Engineer: The target is a bacterial protein annotated as thymidylate synthase: MQITHLLEYTSRTQLRQWLAENHQTAKECWVTVNRSKQPRTDCIPYVEAVEEALCFGWIDSTVKRLPDGRCAQRLSPRRKSSHWTDLNLQRCRSLAERGLMTEAGWQAMPE

The starting binder is a nanobody: EVQLQASGGGLVQAGGSLRLSCAASGSFSYIYAMAWYRQSPGKERELVAKSYRRFTDLADSVKGRFTISNDAAKNTVDLQMNSLKPEDTAVYYCNAQDSTFTPDTPETYEVWGQGTQVTVSS

This is the structural model for those sequences.
């Protein structure tokens, strides 16, 4: 799978803006993330990228390591039949409590 | 500006039931949470039940006795209170949290309704 249109963001707010504008029309995005425990300022913490995806009914999938040690995380719309983990359900609850969930995120959640 | 209208309070015997209802009206962006708080004289206001669309929280003291339900399309929240005890006596306040869904920085603010008295007699 080729990385196309890599989003080199440093904050979750930038990713949220992209998803707000593109979540209905785009088939995917790749975003630079930090998947390690060591803090980085040149990319988004992985969990924050997953949280923003969930807010818009998207999900993380394939990941690729970049030559500079960051990761490129693929995000795409959830399929209706996709499996929901307990962790992602807990994340959605936290996002709801923080007022971050959008209508698209609610529509993607199981009944 | 958001307005909250609460109803359903009153006097009831211990063991009885009441249903409180609250509706939001006016100018709001997106009400993402509605809740019931209560306050007894001389005590701090405490959360009784809160609803975030499909998720709910209940205070430990009311679990198994109270149920919160909402209708997001109408921006209403109801509190069904069963097996009432004298210690449930309080003024009950409806609360709503409104969120602006701006792509850059969502801002939230909360609104309080007028209280409604619930009195549970021995």
């Amino acid at each position: 799978m080729q990385i196309t249109h890599l989003l080199e963001y440093t904050s979750r707010t930038q990713l949220r803006q992209w998803l707000a504008e593109n979540h209905q029309t785009a088939k995917e995005c790749w975003v630079t993330v930090n998947r390690s425990k060591q803090p980085r300022t040149d990319c988004i913490p992985y969990v924050e990228a997953v949280e923003e995806a969930l807010c818009f009914g998207w999900i993380d999938s394939t990941v690729k390591r970049l030559p500079d040690g960051r990761c490129a995380q693929r995000l795409s719309p959830r399929r209706k039949s996709s499996h929901w983990t307990d962790l992602n359900l807990q994340r959605c609850r936290s996002l709801a409590e923080r007022g971050l969930m959008t209508e698209a995120g609610w529509q993607a959640m199981p009944e | 500006e958001v307005q909250l209208q609460a109803s359903g309070g009153g006097l009831v015997q211990a063991g009885g039931s009441l249903r409180l209802s609250c509706a939001a009206s006016g100018s709001f962006s997106y009400i993402y949470a509605m809740a019931w708080y209560r306050q007894s004289p001389g005590k701090e206001r405490e959360l009784v039940a809160k609803s975030y669309r499909r998720f709910t929280d209940l205070a430990d003291s009311v679990k198994g006795r109270f149920t919160i339900s909402n209708d997001a399309a109408k921006n209403t929240v109801d509190l069904q209170m069963n097996s009432l005890k004298p210690e449930d006596t309080a003024v009950y306040y409806c609360n709503a949290q409104d969120s602006t869904f701006t792509p850059d920085t969502p801002e939230t603010y909360e609104v309080w309704g007028q209280g409604t008295q619930v009195t549970v007699s021995s």

Where do they meet?

Analyst: Mainly at the target's helical residues Arg93, Ala96, Glu97, Glu103 and Trp106, and its loops around Gly99 and Pro110. Numbering is sequential along each chain, with no antibody scheme. All structures and outcomes here are a model's predictions, plausible but unverified by measurement.

Engineer: Can mutating the binder's arginine 54 to glutamine and phenylalanine 55 to methionine beat the starting design?

Analyst: Arg54 hydrogen-bonds to the target backbone at Trp106, Met109 and Pro110, while Phe55 rests against target Cys92, Arg93, Ala96, Trp106 and Met109. No, the mutant is predicted to fall far short. It has no reliable pose, and this pair alone cannot apportion blame.

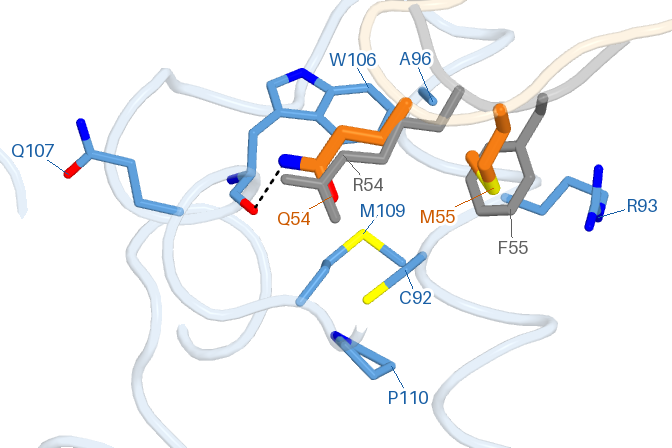
Arginine 54 to glutamine and phenylalanine 55 to methionine, with old side chains gray, new ones orange, and target residues including Trp106 and Met109 blue. Throughout, dashed lines are the polar contacts of just the one model drawn; the text counts only contacts that most of the models share.

Engineer: Should I worry about arginine 53 to leucine?

Analyst: Arg53 forms a salt bridge with target Glu103 and leans on Trp106. Yes, predicted binding worsens sharply. No clear pose emerges, but leucine cannot pair with glutamate, which probably matters.

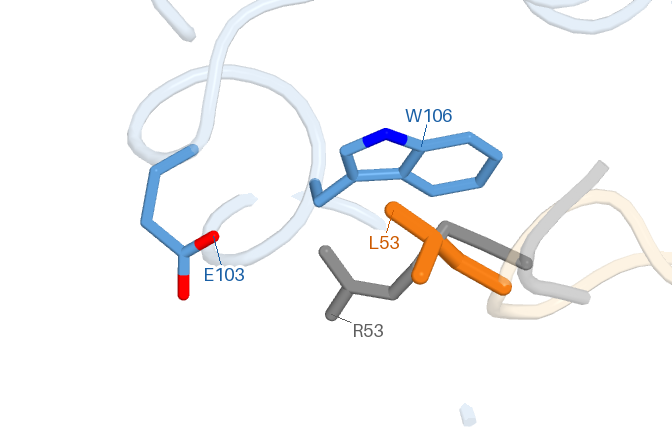
Arginine 53 to leucine, beside target Glu103 and Trp106.

Engineer: Judge tyrosine 32 to tryptophan with phenylalanine 101 to tyrosine: does binding drop?

Analyst: Tyr32 sits against target Gly99, while Phe101 grazes target Arg16 and Gly99 through Met101. Yes, predicted binding drops. The new contacts are uncertain, though either larger ring might crowd that loop.

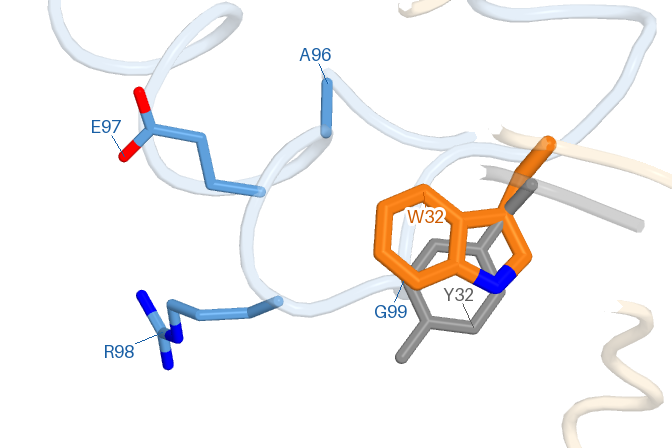
Tyrosine 32 to tryptophan, near target Ala96 through Gly99.

Engineer: Tell me if serine 99 to alanine compromises binding.

Analyst: Ser99 hydrogen-bonds to the backbone of target Gly99. No, predicted binding is intact. Alanine only brushes that glycine, so the bond seems dispensable.

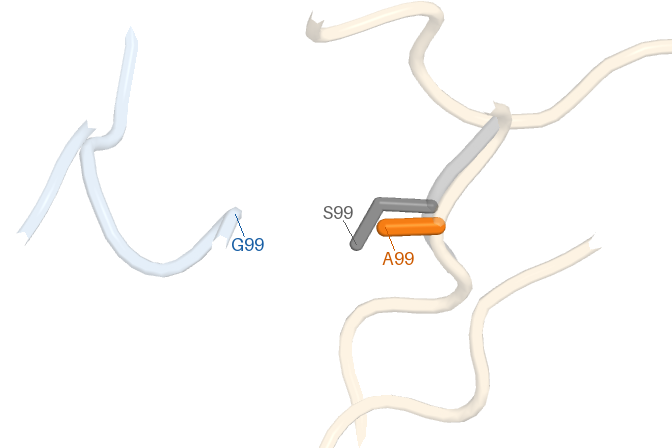
Serine 99 to alanine, beside target Gly99.

Engineer: Can serine 99 to glutamine with aspartate 104 to asparagine out-bind the start?

Analyst: Ser99 has that backbone bond, and Asp104 skims target Thr13. No, predicted binding is far weaker, with no dependable pose. Since alanine is tolerated at 99, glutamine's bulk or the lost charge at 104 is a likelier cause than the missing hydroxyl.

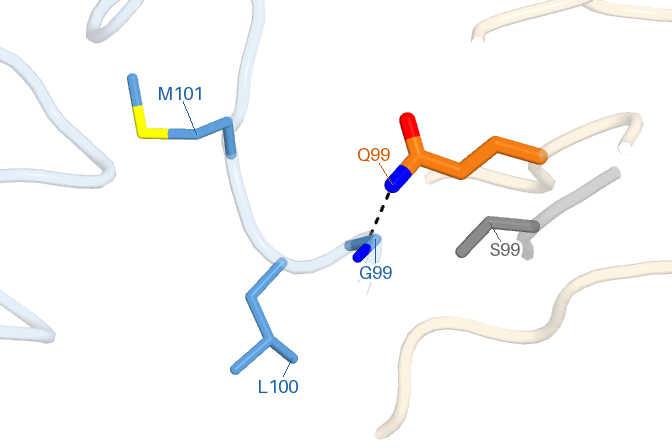
Serine 99 to glutamine, near target Gly99, Leu100 and Met101.

Engineer: Might threonine 102 to tyrosine with proline 103 to alanine wreck binding?

Analyst: Thr102 has no lasting contact, and Pro103 grazes target Thr13 and Arg16. No, modelled binding stays about the same. Neither replacement steadily engages the target, which may explain the tolerance.

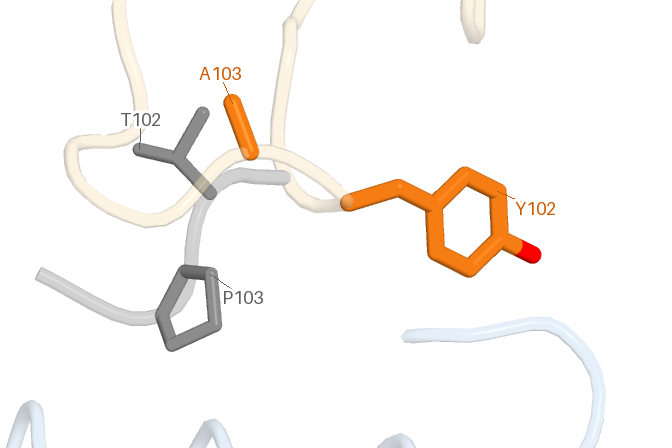
Threonine 102 to tyrosine and proline 103 to alanine, with the old binder overlaid on the new pose and no target residue close enough to draw.

Engineer: Does binding drop with arginine 54 to glutamine alone?

Analyst: Arg54 lies against target Trp106 and bonds to the nearby backbone. Yes, predicted binding drops. The pose is unresolved, but shorter, neutral glutamine may miss those backbone oxygens. The earlier double mutant fares worse, suggesting that methionine at 55 adds harm.

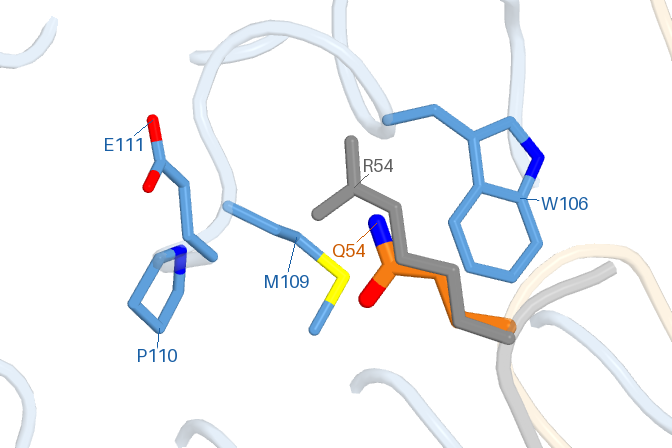
Arginine 54 to glutamine, near target Trp106, Met109 and Pro110.

Engineer: Can tyrosine 52 to glycine with threonine 56 to serine beat the start?

Analyst: Tyr52 covers target Ala96 and Glu97, and Thr56 brushes Arg93. No, it is predicted to fall far short, without a settled pose. Glycine probably sacrifices packing and loosens the loop, though serine may contribute.

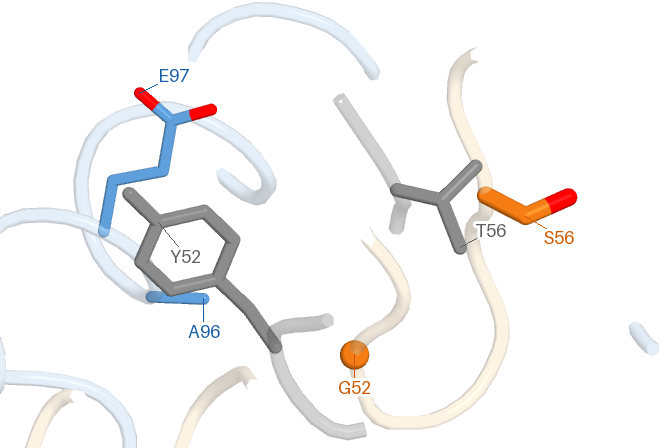
Tyrosine 52 to glycine and threonine 56 to serine, near target Ala96 and Glu97.

Engineer: Should arginine 53 to valine worry me?

Analyst: Arg53 engages target Glu103 and Trp106. Yes, binding is predicted to worsen. Like leucine, valine removes the charge, the likely shared problem. Without a trustworthy pose, its smaller penalty is unexplained.

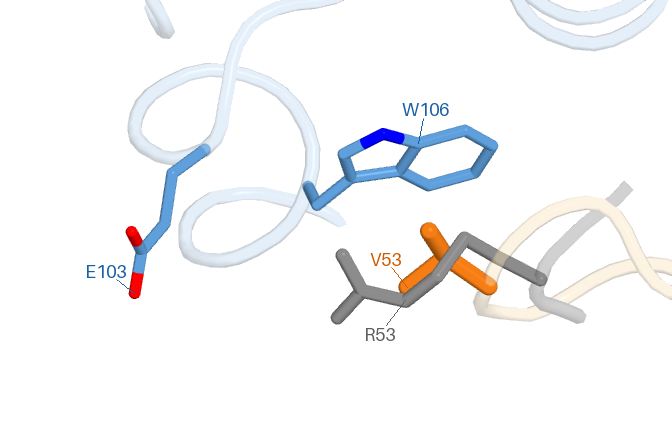
Arginine 53 to valine, beside target Glu103 and Trp106.

Engineer: Judge tyrosine 30 to asparagine with tyrosine 52 to histidine: does binding drop?

Analyst: Tyr30 hydrogen-bonds to target Trp106, and Tyr52 covers Ala96 and Glu97. No, predicted binding climbs, making this the best design so far, and both mutations carry forward. His52 keeps that packing, while Asn30 grazes target Gly99 and Met101. Binder Arg54 and Ser99 lose their bonds to target Met109 and Gly99, respectively, so the contacts don't explain the gain.

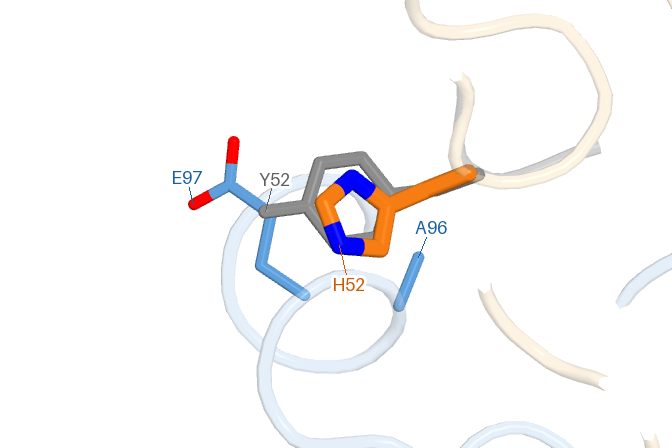
Tyrosine 52 to histidine, beside target Ala96 and Glu97.

Engineer: Tell me if adding arginine 53 to valine and phenylalanine 101 to tyrosine compromises binding.

Analyst: Arg53 still holds target Glu103 and Trp106, and Phe101 now rests on target Arg16. Yes, predicted binding is badly compromised, leaving no reliable pose. Losing the salt bridge probably hurts again, and tyrosine's share is unclear.

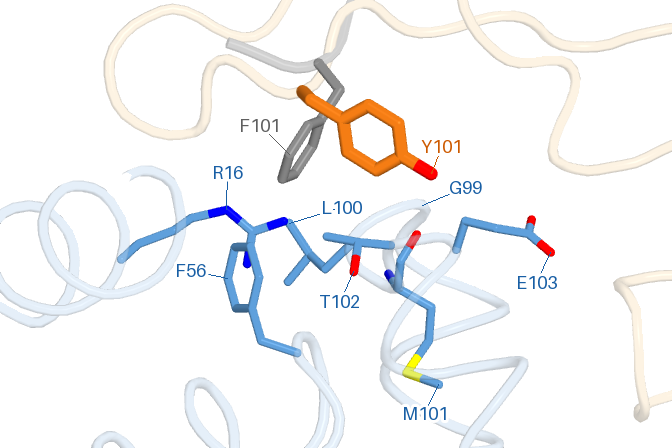
Phenylalanine 101 to tyrosine, overlaid on the earlier pose near target Arg16, Phe56 and Leu100.

Engineer: Can phenylalanine 55 to tyrosine out-bind the best design so far?

Analyst: Phe55 sits against target Arg93, Ala96 and Trp106. Yes, it is predicted to, and the mutation is kept. Tyrosine preserves those contacts, and binder Asp104 gains a hydrogen bond to target Ser11. A hydroxyl-bearing ring may suit this partly polar patch.

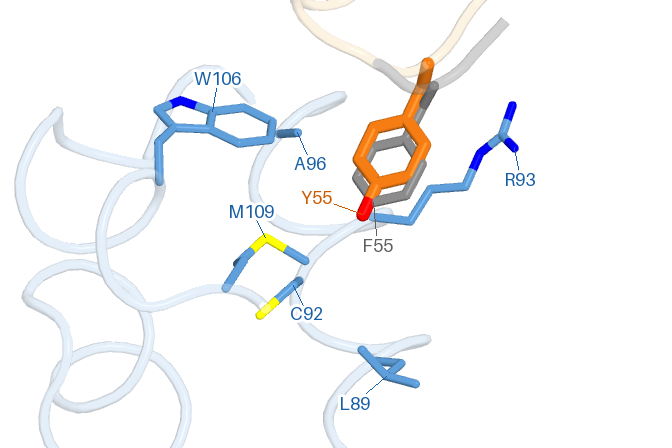
Phenylalanine 55 to tyrosine, among target residues including Arg93, Ala96 and Trp106.

Engineer: Should I worry about aspartate 57 to glutamine with proline 103 to glutamate?

Analyst: Asp57 forms a salt bridge with target Arg93, close to the like-charged Glu97. Pro103 now nestles against target Arg12, Arg16 and Leu100. Yes, predicted binding worsens greatly. The pose is uncertain, and losing either the bridge or proline's packing could be responsible.

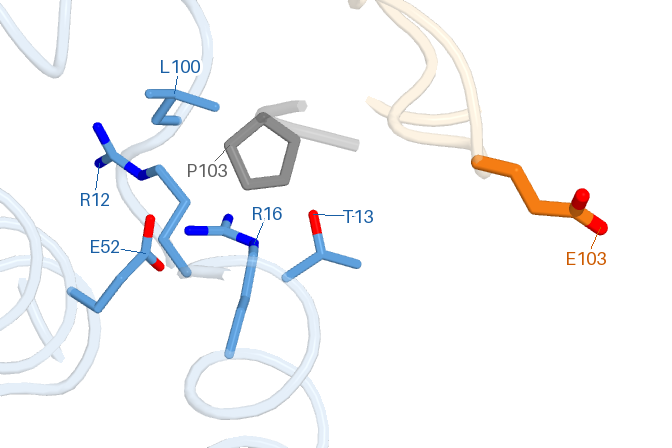
Proline 103 to glutamate, overlaid on the earlier pose near target Arg12, Arg16 and Leu100.

Engineer: Judge proline 106 to leucine with tyrosine 109 to threonine: does binding drop?

Analyst: Neither binder residue steadily touches the target at this stage. No, predicted binding climbs, and both mutations carry forward. Leu106 meets target Leu100, Thr109 makes no lasting contact, and binder Pro103 loses its packing. The hydrophobic leucine pairing may help, but neither mutation is tested alone.

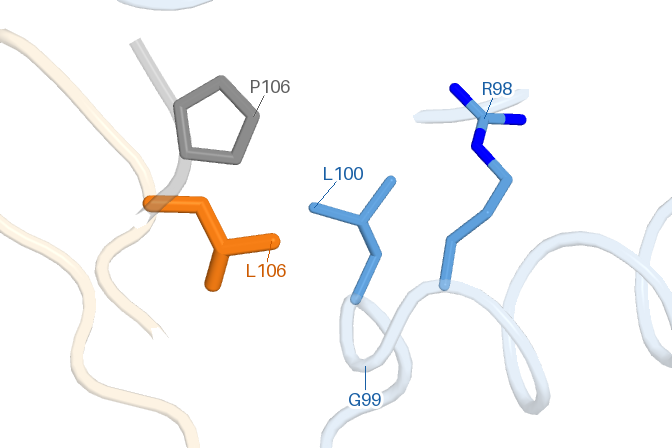
Proline 106 to leucine, near target Arg98, Gly99 and Leu100.

Engineer: Tell me if tyrosine 32 to alanine with proline 103 to tyrosine compromises binding.

Analyst: Tyr32 spans target Glu97, Arg98 and Gly99, while Pro103 skims Thr13. Yes, predicted binding suffers severely. Ala32 only brushes target Ala96 and Gly99, and Tyr103 makes a backbone hydrogen bond to Thr13. Binder Ser99 loses its bond to Gly99, which is present again in the best design so far. Removing the broad ring at 32 is a plausible cause.

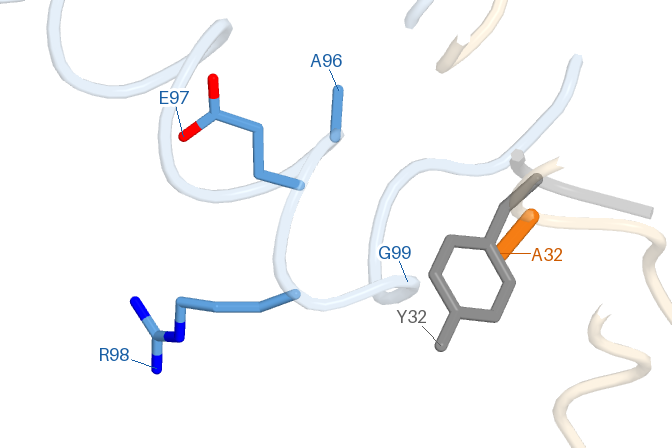
Tyrosine 32 to alanine, near target Ala96 through Gly99.

Engineer: Can aspartate 104 to glycine beat the best design so far?

Analyst: Asp104 now only grazes target Thr13. No, the prediction is a tie, so aspartate stays. Glycine makes the same glancing contact, suggesting this side chain adds little.

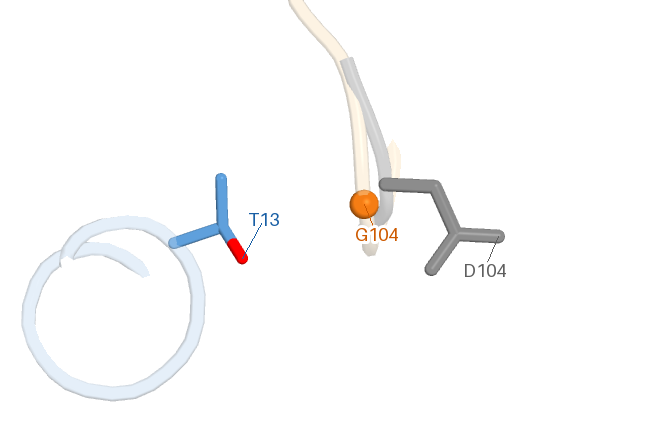
Aspartate 104 to glycine, beside target Thr13.

Engineer: Which design is best overall?

Analyst: This one: EVQLQASGGGLVQAGGSLRLSCAASGSFSNIYAMAWYRQSPGKERELVAKSHRRYTDLADSVKGRFTISNDAAKNTVDLQMNSLKPEDTAVYYCNAQDSTFTPDTLETTEVWGQGTQVTVSS

It carries tyrosine 30 to asparagine, tyrosine 52 to histidine, phenylalanine 55 to tyrosine, proline 106 to leucine and tyrosine 109 to threonine. Its predicted binding is far better than the start's, with moderate confidence in the interface.

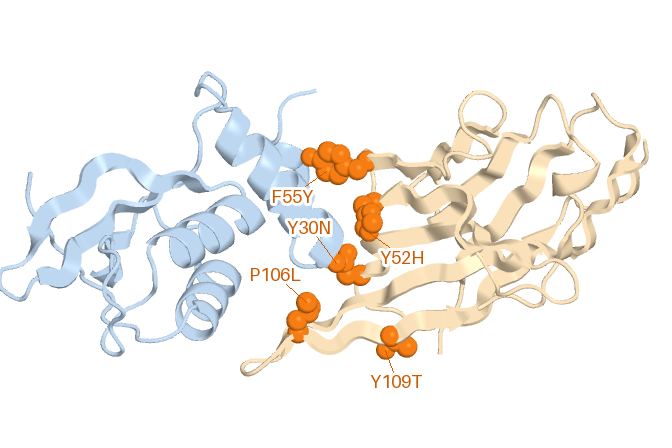
The final complex, with the target pale blue, the binder pale orange and the mutated side chains as orange spheres.

Engineer: What does this target want from a binder?

Analyst: The predictions favor an interface centered on the binder's CDR2 loop. Arg53 pairs with target Glu103, Arg54 reaches the backbone at Pro110, and both lie against Trp106. Rings at binder positions 52 and 55, preferably tyrosine at 55, cover the helix from Arg93 to Glu97.

Evidence from paired mutations, which is less certain, supports aspartate at 57 opposite target Arg93, tyrosine at 32 over Gly99, phenylalanine at 101 against Arg16, and leucine at 106 against Leu100.

Avoid neutral replacements for the two arginines, and be wary of stripping the rings from 32, 52 or 55, or adding bulk at 32 or 99. Alanine at 99, glycine at 104, and tyrosine at 102 with alanine at 103 appear tolerated, but bring no predicted gain.